Shaping a nanobody against diaminobutyrate--2-oxoglutarate transaminase

Our starting design was a nanobody that sat across the strands, a helix and a long loop of bacterial diaminobutyrate--2-oxoglutarate transaminase, using all three CDRs and part of its framework. Every structure and every shift in binding described here was computed, and none was checked by experiment.

The target: MAAGLATLRFIKEQELPERARLLGERLQHRLDALADRQDCIGDVRGLGLMVGVEIVDGREQPDRLGHIPASPRLAAQIQQECLKCGLILEVGGRHSSVIRFLPPLIITEEQVDEIIDRFSEAVQAAREALSC

The starting nanobody: QVQLQESGGGLVQAGGSLRLSCAASGSISDAYLAGWYRQAPGKEREFVAAIKRYGITYYADSVKGRFTISRDNAKNTVYLQMNSLKPEDTAVYYCAVTDGGFSSETYWGQGTQVTVSS

Folding the sequences together gives this model.
């Protein structure tokens, strides 16, 4: 009884759906800021803490439909560099070029910032590794 | 649903300048990419210039050094300054905005005519 009640109270008191929205917004904002410094980051998309980052070939101009071409090779390299620093991220999407973040619902703002710091380092390392 | 309206086109002598404006009906501050495309009669629409949310720019080789793209998020407006215009710049110029979010849709304006006389 006491453990079950405490779990229910934690869920209600933490407002978990709203936390997911607010923390996801923080994650997206940080990723948008990184995209401003890294031309290999295209669209950033999310719903709550489920956030996707498109990896593009920043050397290419936008096509006739207004999109910068996807870079699945760089996305795979970024995933490898993330793994080296303890980030386990999915790569998916139609062109295997979308990196997906799905952090736990109880994540803190500081942990969101740490994820982005490590991701930023991984992006830089991947670009150096592929000379792009 | 962003609606885009271009303005600033017209007839200009070769070597002249024009400034195109693209007014958006909603906020463009979240738009991942804003840009300009052009289509001459009998040709496919081609890329001219684009600007990412915080300032990274792209230019087609044919316009580098002559055209400058900018955006003013407070006015929800994207600009294209066109200098040293040539007859081959004659086209209908379209504003485009690619939003963030799940759709990654591109919204297009209706176009503004630019005619450069020799």
């Amino acid at each position: 009884m006491a453990a079950g009640l405490a779990t229910l109270r934690f869920i209600k008191e933490q407002e978990l759906p709203e936390r997911a929205r607010l923390l996801g917004e923080r994650l997206q904002h940080r990723l948008d800021a990184l995209a401003d410094r890294q031309d290999c980051i295209g669209d950033v998309r999310g719903l709550g803490l489920m956030v996707g980052v498109e990896i593009v070939d920043g050397r290419e101009q936008p096509d006739r439909l207004g999109h910068i071409p996807a870079s699945p090779r760089l996305a795979a390299q970024i995933q490898q560099e993330c793994l080296k620093c303890g980030l386990i991220l999915e790569v998916g999407g139609r062109h295997s070029s979308v990196i997906r973040f799905l952090p736990p619902l109880i994540i803190t703002e500081e942990q969101v910032d740490e994820i982005i710091d490590r991701f930023s380092e991984a992006v830089q390392a991947a670009r150096e590794a592929l000379s792009c | 649903q962003v609606q885009l309206q271009e303005s600033g086109g017209g007839l200009v002598q070769a070597g002249g300048s024009l400034r195109l404006s693209c007014a958006a009906s909603g906020s463009i501050s979240d738009a991942y990419l804003a840009g300009w495309y052009r289509q001459a009669p009998g040709k496919e629409r081609e890329f001219v210039a684009a600007i990412k949310r915080y300032g990274i720019t792209y230019y087609a080789d044919s316009v580098k050094g002559r055209f400058t793209i900018s955006r003013d998020n407070a006015k929800n407006t994207v600009y294209l300054q066109m200098n040293s215009l040539k007859p081959e710049d004659t086209a209908v110029y379209y504003c485009a905005v690619t939003d963030g979010g799940f759709s990654s849709e591109t919204y297009w304006g209706q176009g503004t005519q630019v005619t450069v006389s020799s």

Numbering runs sequentially along each chain, without an antibody scheme. CDR1 lay against target Gly42, Asp43 and Pro62, while CDR2 faced the acidic stretch of Asp32, Asp36 and Asp39. CDR3 reached from the strand around target Asp43 to the loop spanning Gln61 to Ile68, which the framework also held. Each mutant was compared with the best design so far, which I will call the reference.

We begin in CDR3 with Phe102 to Tyr, which ranked about level with the starting design and was not kept. The ring moved from target Gly46 and Leu47 to Arg45 and Val98, apparently trading one patch of packing for a comparable one.

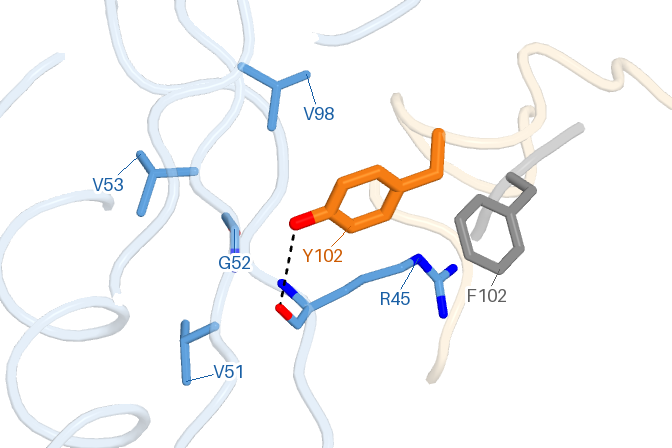
Phe102 to Tyr near target Arg45 and Val98, with the old side chain gray, the new one orange and target residues blue. In every panel, a dashed line is a polar contact in that particular model; the text counts only contacts that most of the models share.

In CDR1, Leu33 to Tyr was predicted to weaken binding greatly. Leucine had rested on target Pro62, and the mutant could not be placed reliably. A larger, polar ring may not fit against that loop.

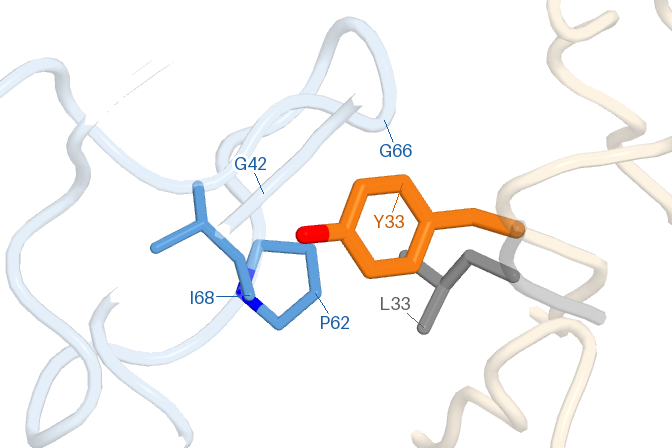
Leu33 to Tyr beside target Pro62, Gly66 and Ile68.

Tyr58 to Gly in CDR2, with Gly101 to Val and Ser104 to Arg in CDR3, ranked lower. This removed a ring lying on target Pro62 and Ile68 and a hydroxyl bonded to Asp43. The new pose was uncertain, and no single change can be blamed.

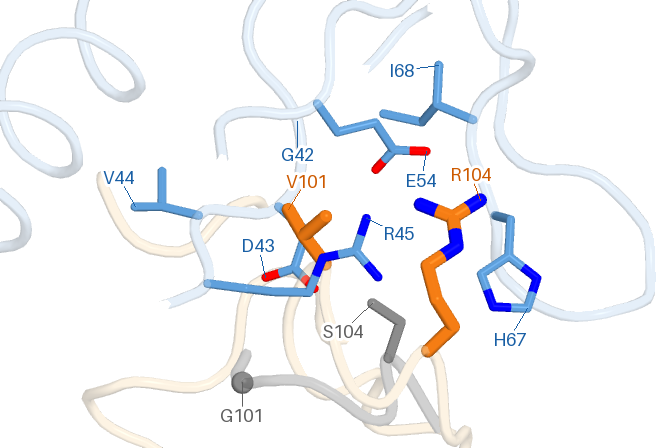
Ser104 to Arg and Gly101 to Val, laid onto the earlier pose near target Asp43, Arg45 and His67.

Ala34 to Met, in CDR1, ranked higher and became the reference. Neither residue made steady contact with the target, so the contacts do not explain the gain. Methionine may improve packing within the nanobody.

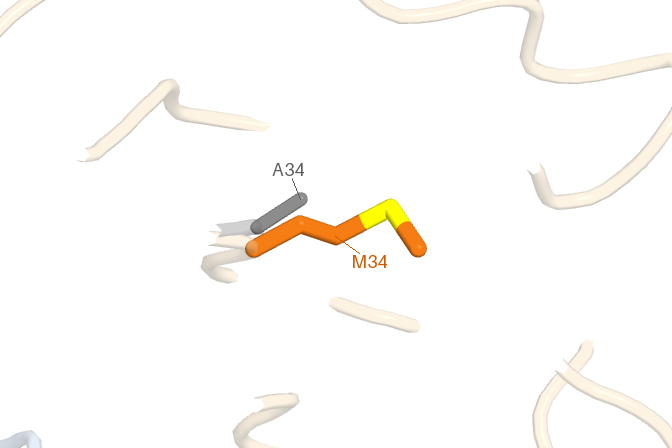
Ala34 to Met, with no target residue close enough to draw.

Next, Leu33 to Gly came with Lys52 to Val and Tyr54 to Arg in CDR2, and the mutant ranked far lower. The nanobody sat differently. Glycine lost the packing on target Pro62 and Ile68, valine met Gly66 in place of lysine's hydrogen bond to the Ile41 backbone, and position 54 moved from target Asp32 and Asp36 to Ala35.

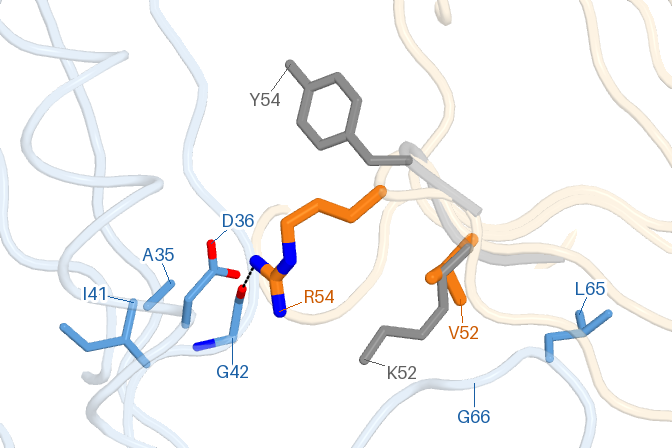
Tyr54 to Arg and Lys52 to Val near target Ala35, Asp36, Ile41 and Gly66.

Combining Lys52 to Gln with the CDR3 changes Thr98 to His and Gly101 to Gln sharply weakened predicted binding. The original residues had hydrogen-bonded to target Ile41, Gly66 and Asp43, respectively. Altered reach and bulk may have disrupted those bonds, though no dependable pose emerged to show it.

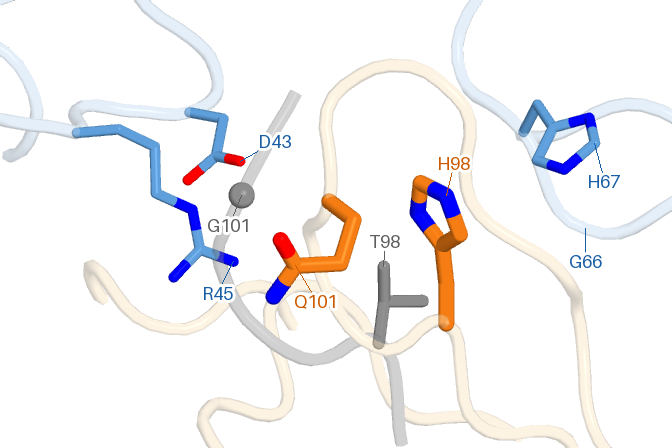
Gly101 to Gln and Thr98 to His near target Asp43 and Gly66.

Leu33 to Phe, Tyr54 to Phe and Gly55 to Val together ranked far below the reference. Phe33 kept target Ile68 but lost Pro62, while Phe54 and Val55 only grazed Asp36. New packing between binder Phe102 and target Glu54 evidently did not compensate.

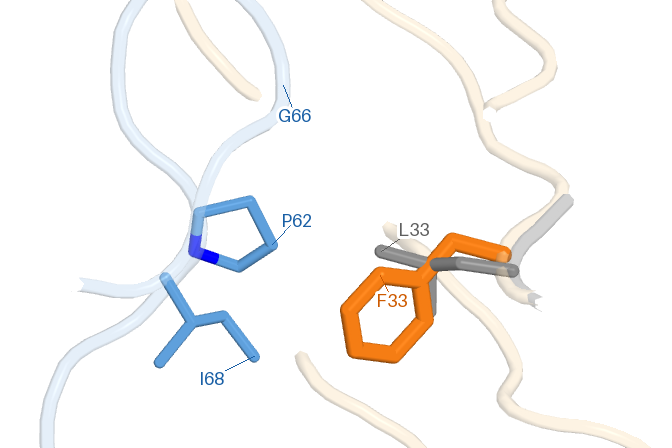
Leu33 to Phe beside target Pro62 and Ile68.

Tyr32 to Asn, in CDR1, was predicted to weaken binding. Asparagine still touched target Asp43 and even added a hydrogen bond to the Gly42 backbone. The ring's broad packing over both residues was probably worth more than that bond.

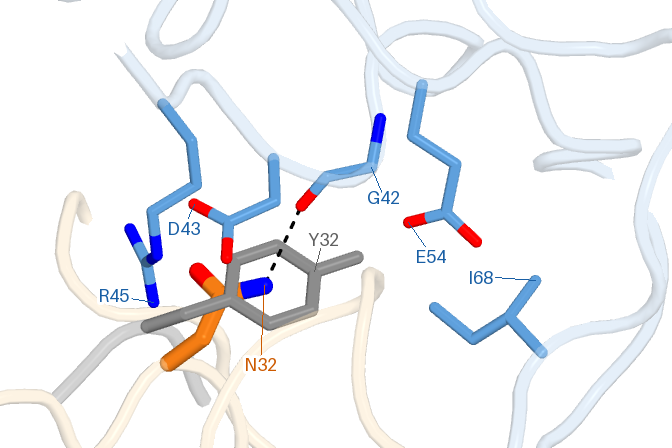
Tyr32 to Asn beside target Gly42 and Asp43.

With Ile56 to Glu, in CDR2, the design ranked far lower. Isoleucine had leaned on target Asp39, and the mutant had no trustworthy placement. Repulsion between neighbouring carboxylates is a plausible reason.

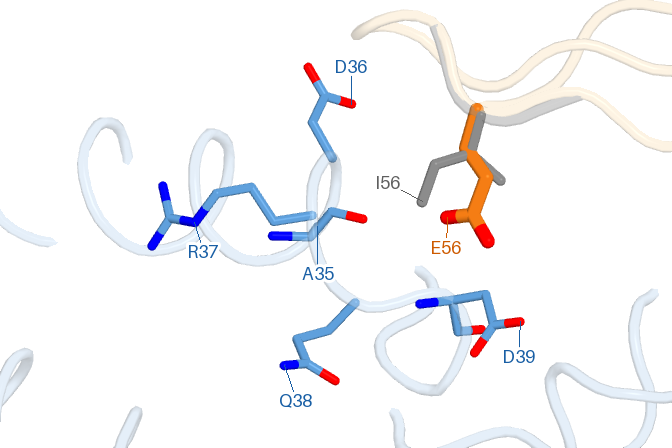
Ile56 to Glu, laid onto the earlier pose near target Asp36 and Asp39.

Ser104 to His left predicted binding essentially unchanged, so serine stayed. In this reference, serine only brushed target Asp43 and His67. Histidine bonded to His67 through its own backbone, an interaction that needs no particular side chain.

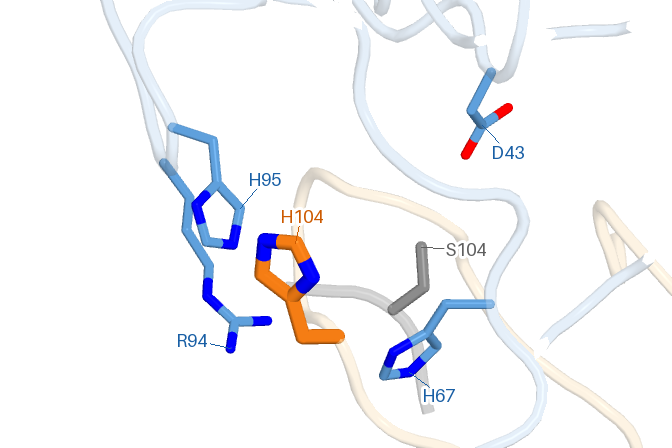
Ser104 to His near target Asp43 and His67.

The mutant joining Tyr32 to His with Gly100 to Gln and Thr106 to Trp in CDR3 ranked much lower. It replaced the ring on target Gly42 and Asp43, added bulk near Asp43 and removed the hydroxyl bonded to the Leu65 backbone. With its pose unresolved, any of these could have mattered.

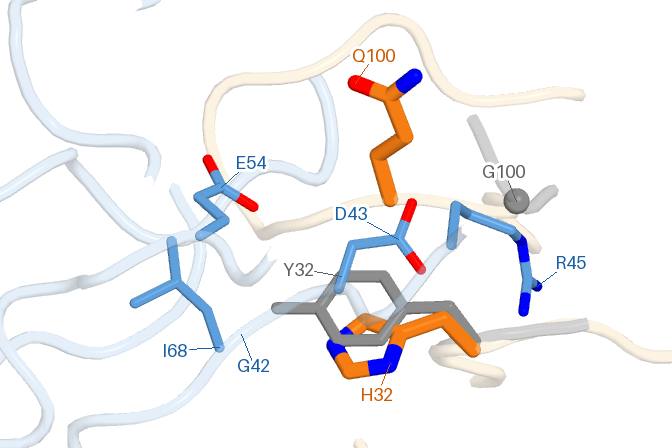
Tyr32 to His and Gly100 to Gln, laid onto the earlier pose near target Gly42 and Asp43.

Back in CDR2, Arg53 to Tyr ranked lower. Arginine had formed a salt bridge with target Asp32, whereas tyrosine found no lasting partner, suggesting that positive charge helped here.

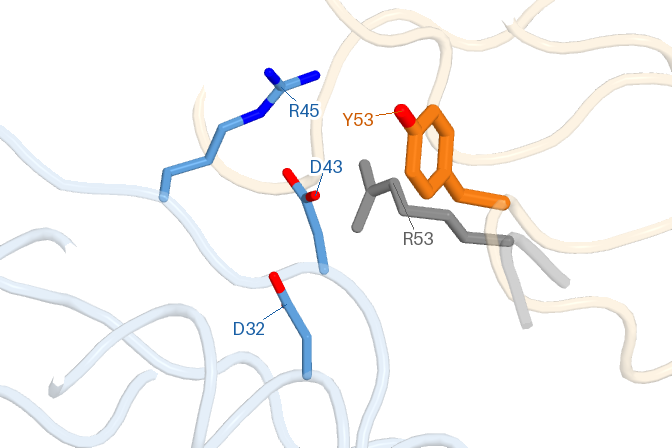
Arg53 to Tyr near target Asp32.

Leu33 to Gln brought a large drop in predicted binding. Leucine's packing on target Pro62 and Ile68 gave way to an uncertain pose. Glutamine is similar in size but polar, so together with the tyrosine result, this points to a preference for a compact hydrophobic side chain.

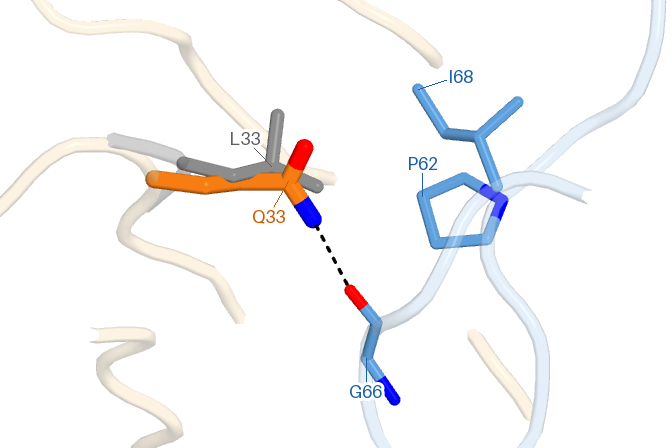
Leu33 to Gln beside target Pro62 and Ile68.

Lys52 to Arg, with Gly100 to Ser and Glu105 to Asp in CDR3, was predicted to strengthen binding, and all three joined Met34 in the reference. Arginine, with its several hydrogen-bond donors, held the backbone of target Asp39 as well as Ile41. Where glycine had hardly reached target Asp43, serine bonded to it and to the Val44 backbone. Position 105 had no steady contact before or after. The new bonds may explain the gain, but we cannot divide the credit.

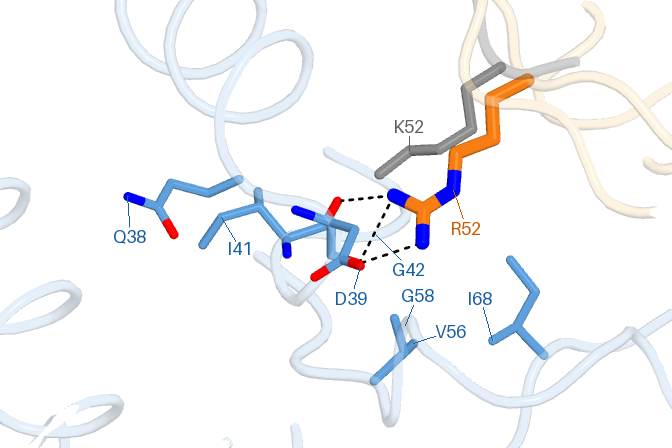
Lys52 to Arg near target Asp39, Ile41 and Ile68.

Tyr54 to Asn ranked higher and was carried forward. Tyrosine had lain against target Asp32 and Asp36, whereas asparagine hydrogen-bonded to Asp36 and the Ala35 backbone. A short amide seems well matched to this polar stretch of helix. Nearby, binder Arg52 shifted its packing from target Asp39 to Ile68.

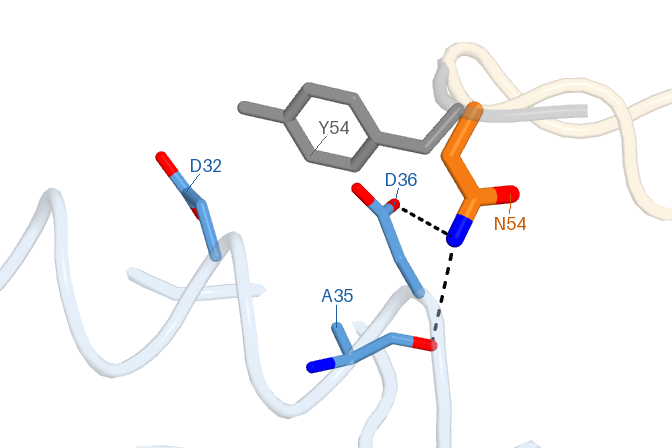
Tyr54 to Asn beside target Asp32, Ala35 and Asp36.

Thr106 to Phe was predicted to weaken binding severely. Threonine had hydrogen-bonded to target His67 and the Leu65 backbone, while the ring merely rested on Leu65 and Gly66. Binder Leu33 and Tyr37 also lost contacts with this loop. Despite new backbone bonds elsewhere in CDR3, the bulk appears to have disturbed the fit.

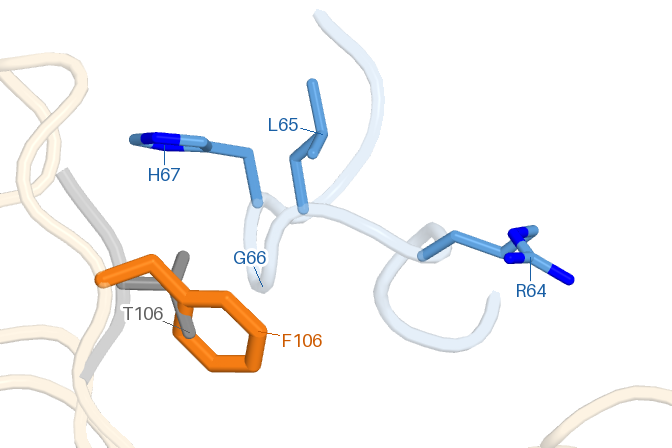
Thr106 to Phe beside target Leu65, Gly66 and His67.

Arg52 to Tyr and Asn54 to Gly, with Ser103 to Leu in CDR3, ranked far lower. The side chains bonding to target Ala35, Asp36, Asp39 and Ile41 were gone, and no reliable pose was found. Serine had only skimmed target His67, though its replacement may also have contributed.

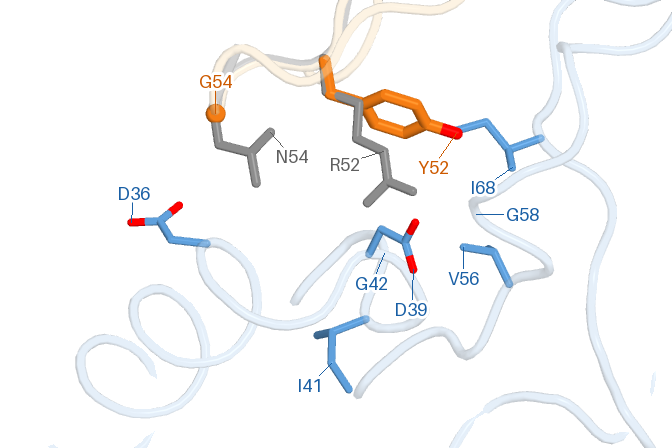
Arg52 to Tyr and Asn54 to Gly, laid onto the earlier pose near target Asp36, Asp39 and Ile41.

The best design therefore carried Ala34 to Met, Lys52 to Arg, Tyr54 to Asn, Gly100 to Ser and Glu105 to Asp. It ranked far above the start, with a confidently predicted interface.

Its sequence: QVQLQESGGGLVQAGGSLRLSCAASGSISDAYLMGWYRQAPGKEREFVAAIRRNGITYYADSVKGRFTISRDNAKNTVYLQMNSLKPEDTAVYYCAVTDSGFSSDTYWGQGTQVTVSS

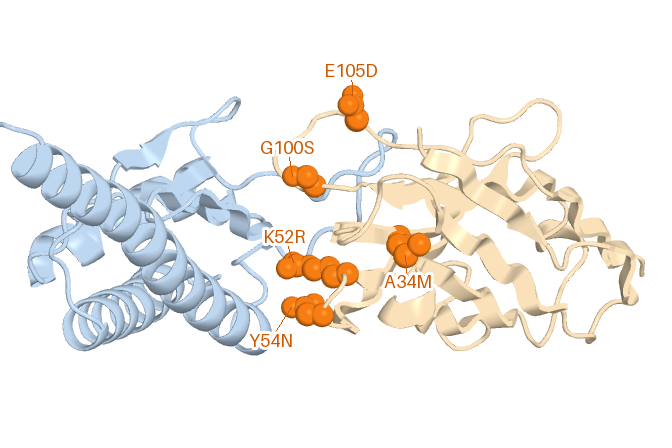
The final complex, with the target pale blue, the binder pale orange and the changed side chains as orange spheres.

So what does this target want from a binder? Along target Ala35 to Ile41, the predictions favor hydrogen-bond donors, binder Arg52 and Asn54, with positive charge kept at 53 and isoleucine at 56. Over the strands around target Asp43, they favor binder Tyr32, an aromatic ring at 102 and small residues at 100 and 101. Against the long target loop, they favor binder Leu33 for packing and Thr98 and Thr106 for hydrogen bonds, surrounded by the aromatics Tyr37, Phe47, Tyr58 and Trp108. Methionine is preferred at binder position 34, though it made no steady contact.

In the binder, the predictions argue against an acid at 56, a polar or aromatic residue at 33, a bulky ring at 106, and giving up the ring at 32 for a hydrogen bond.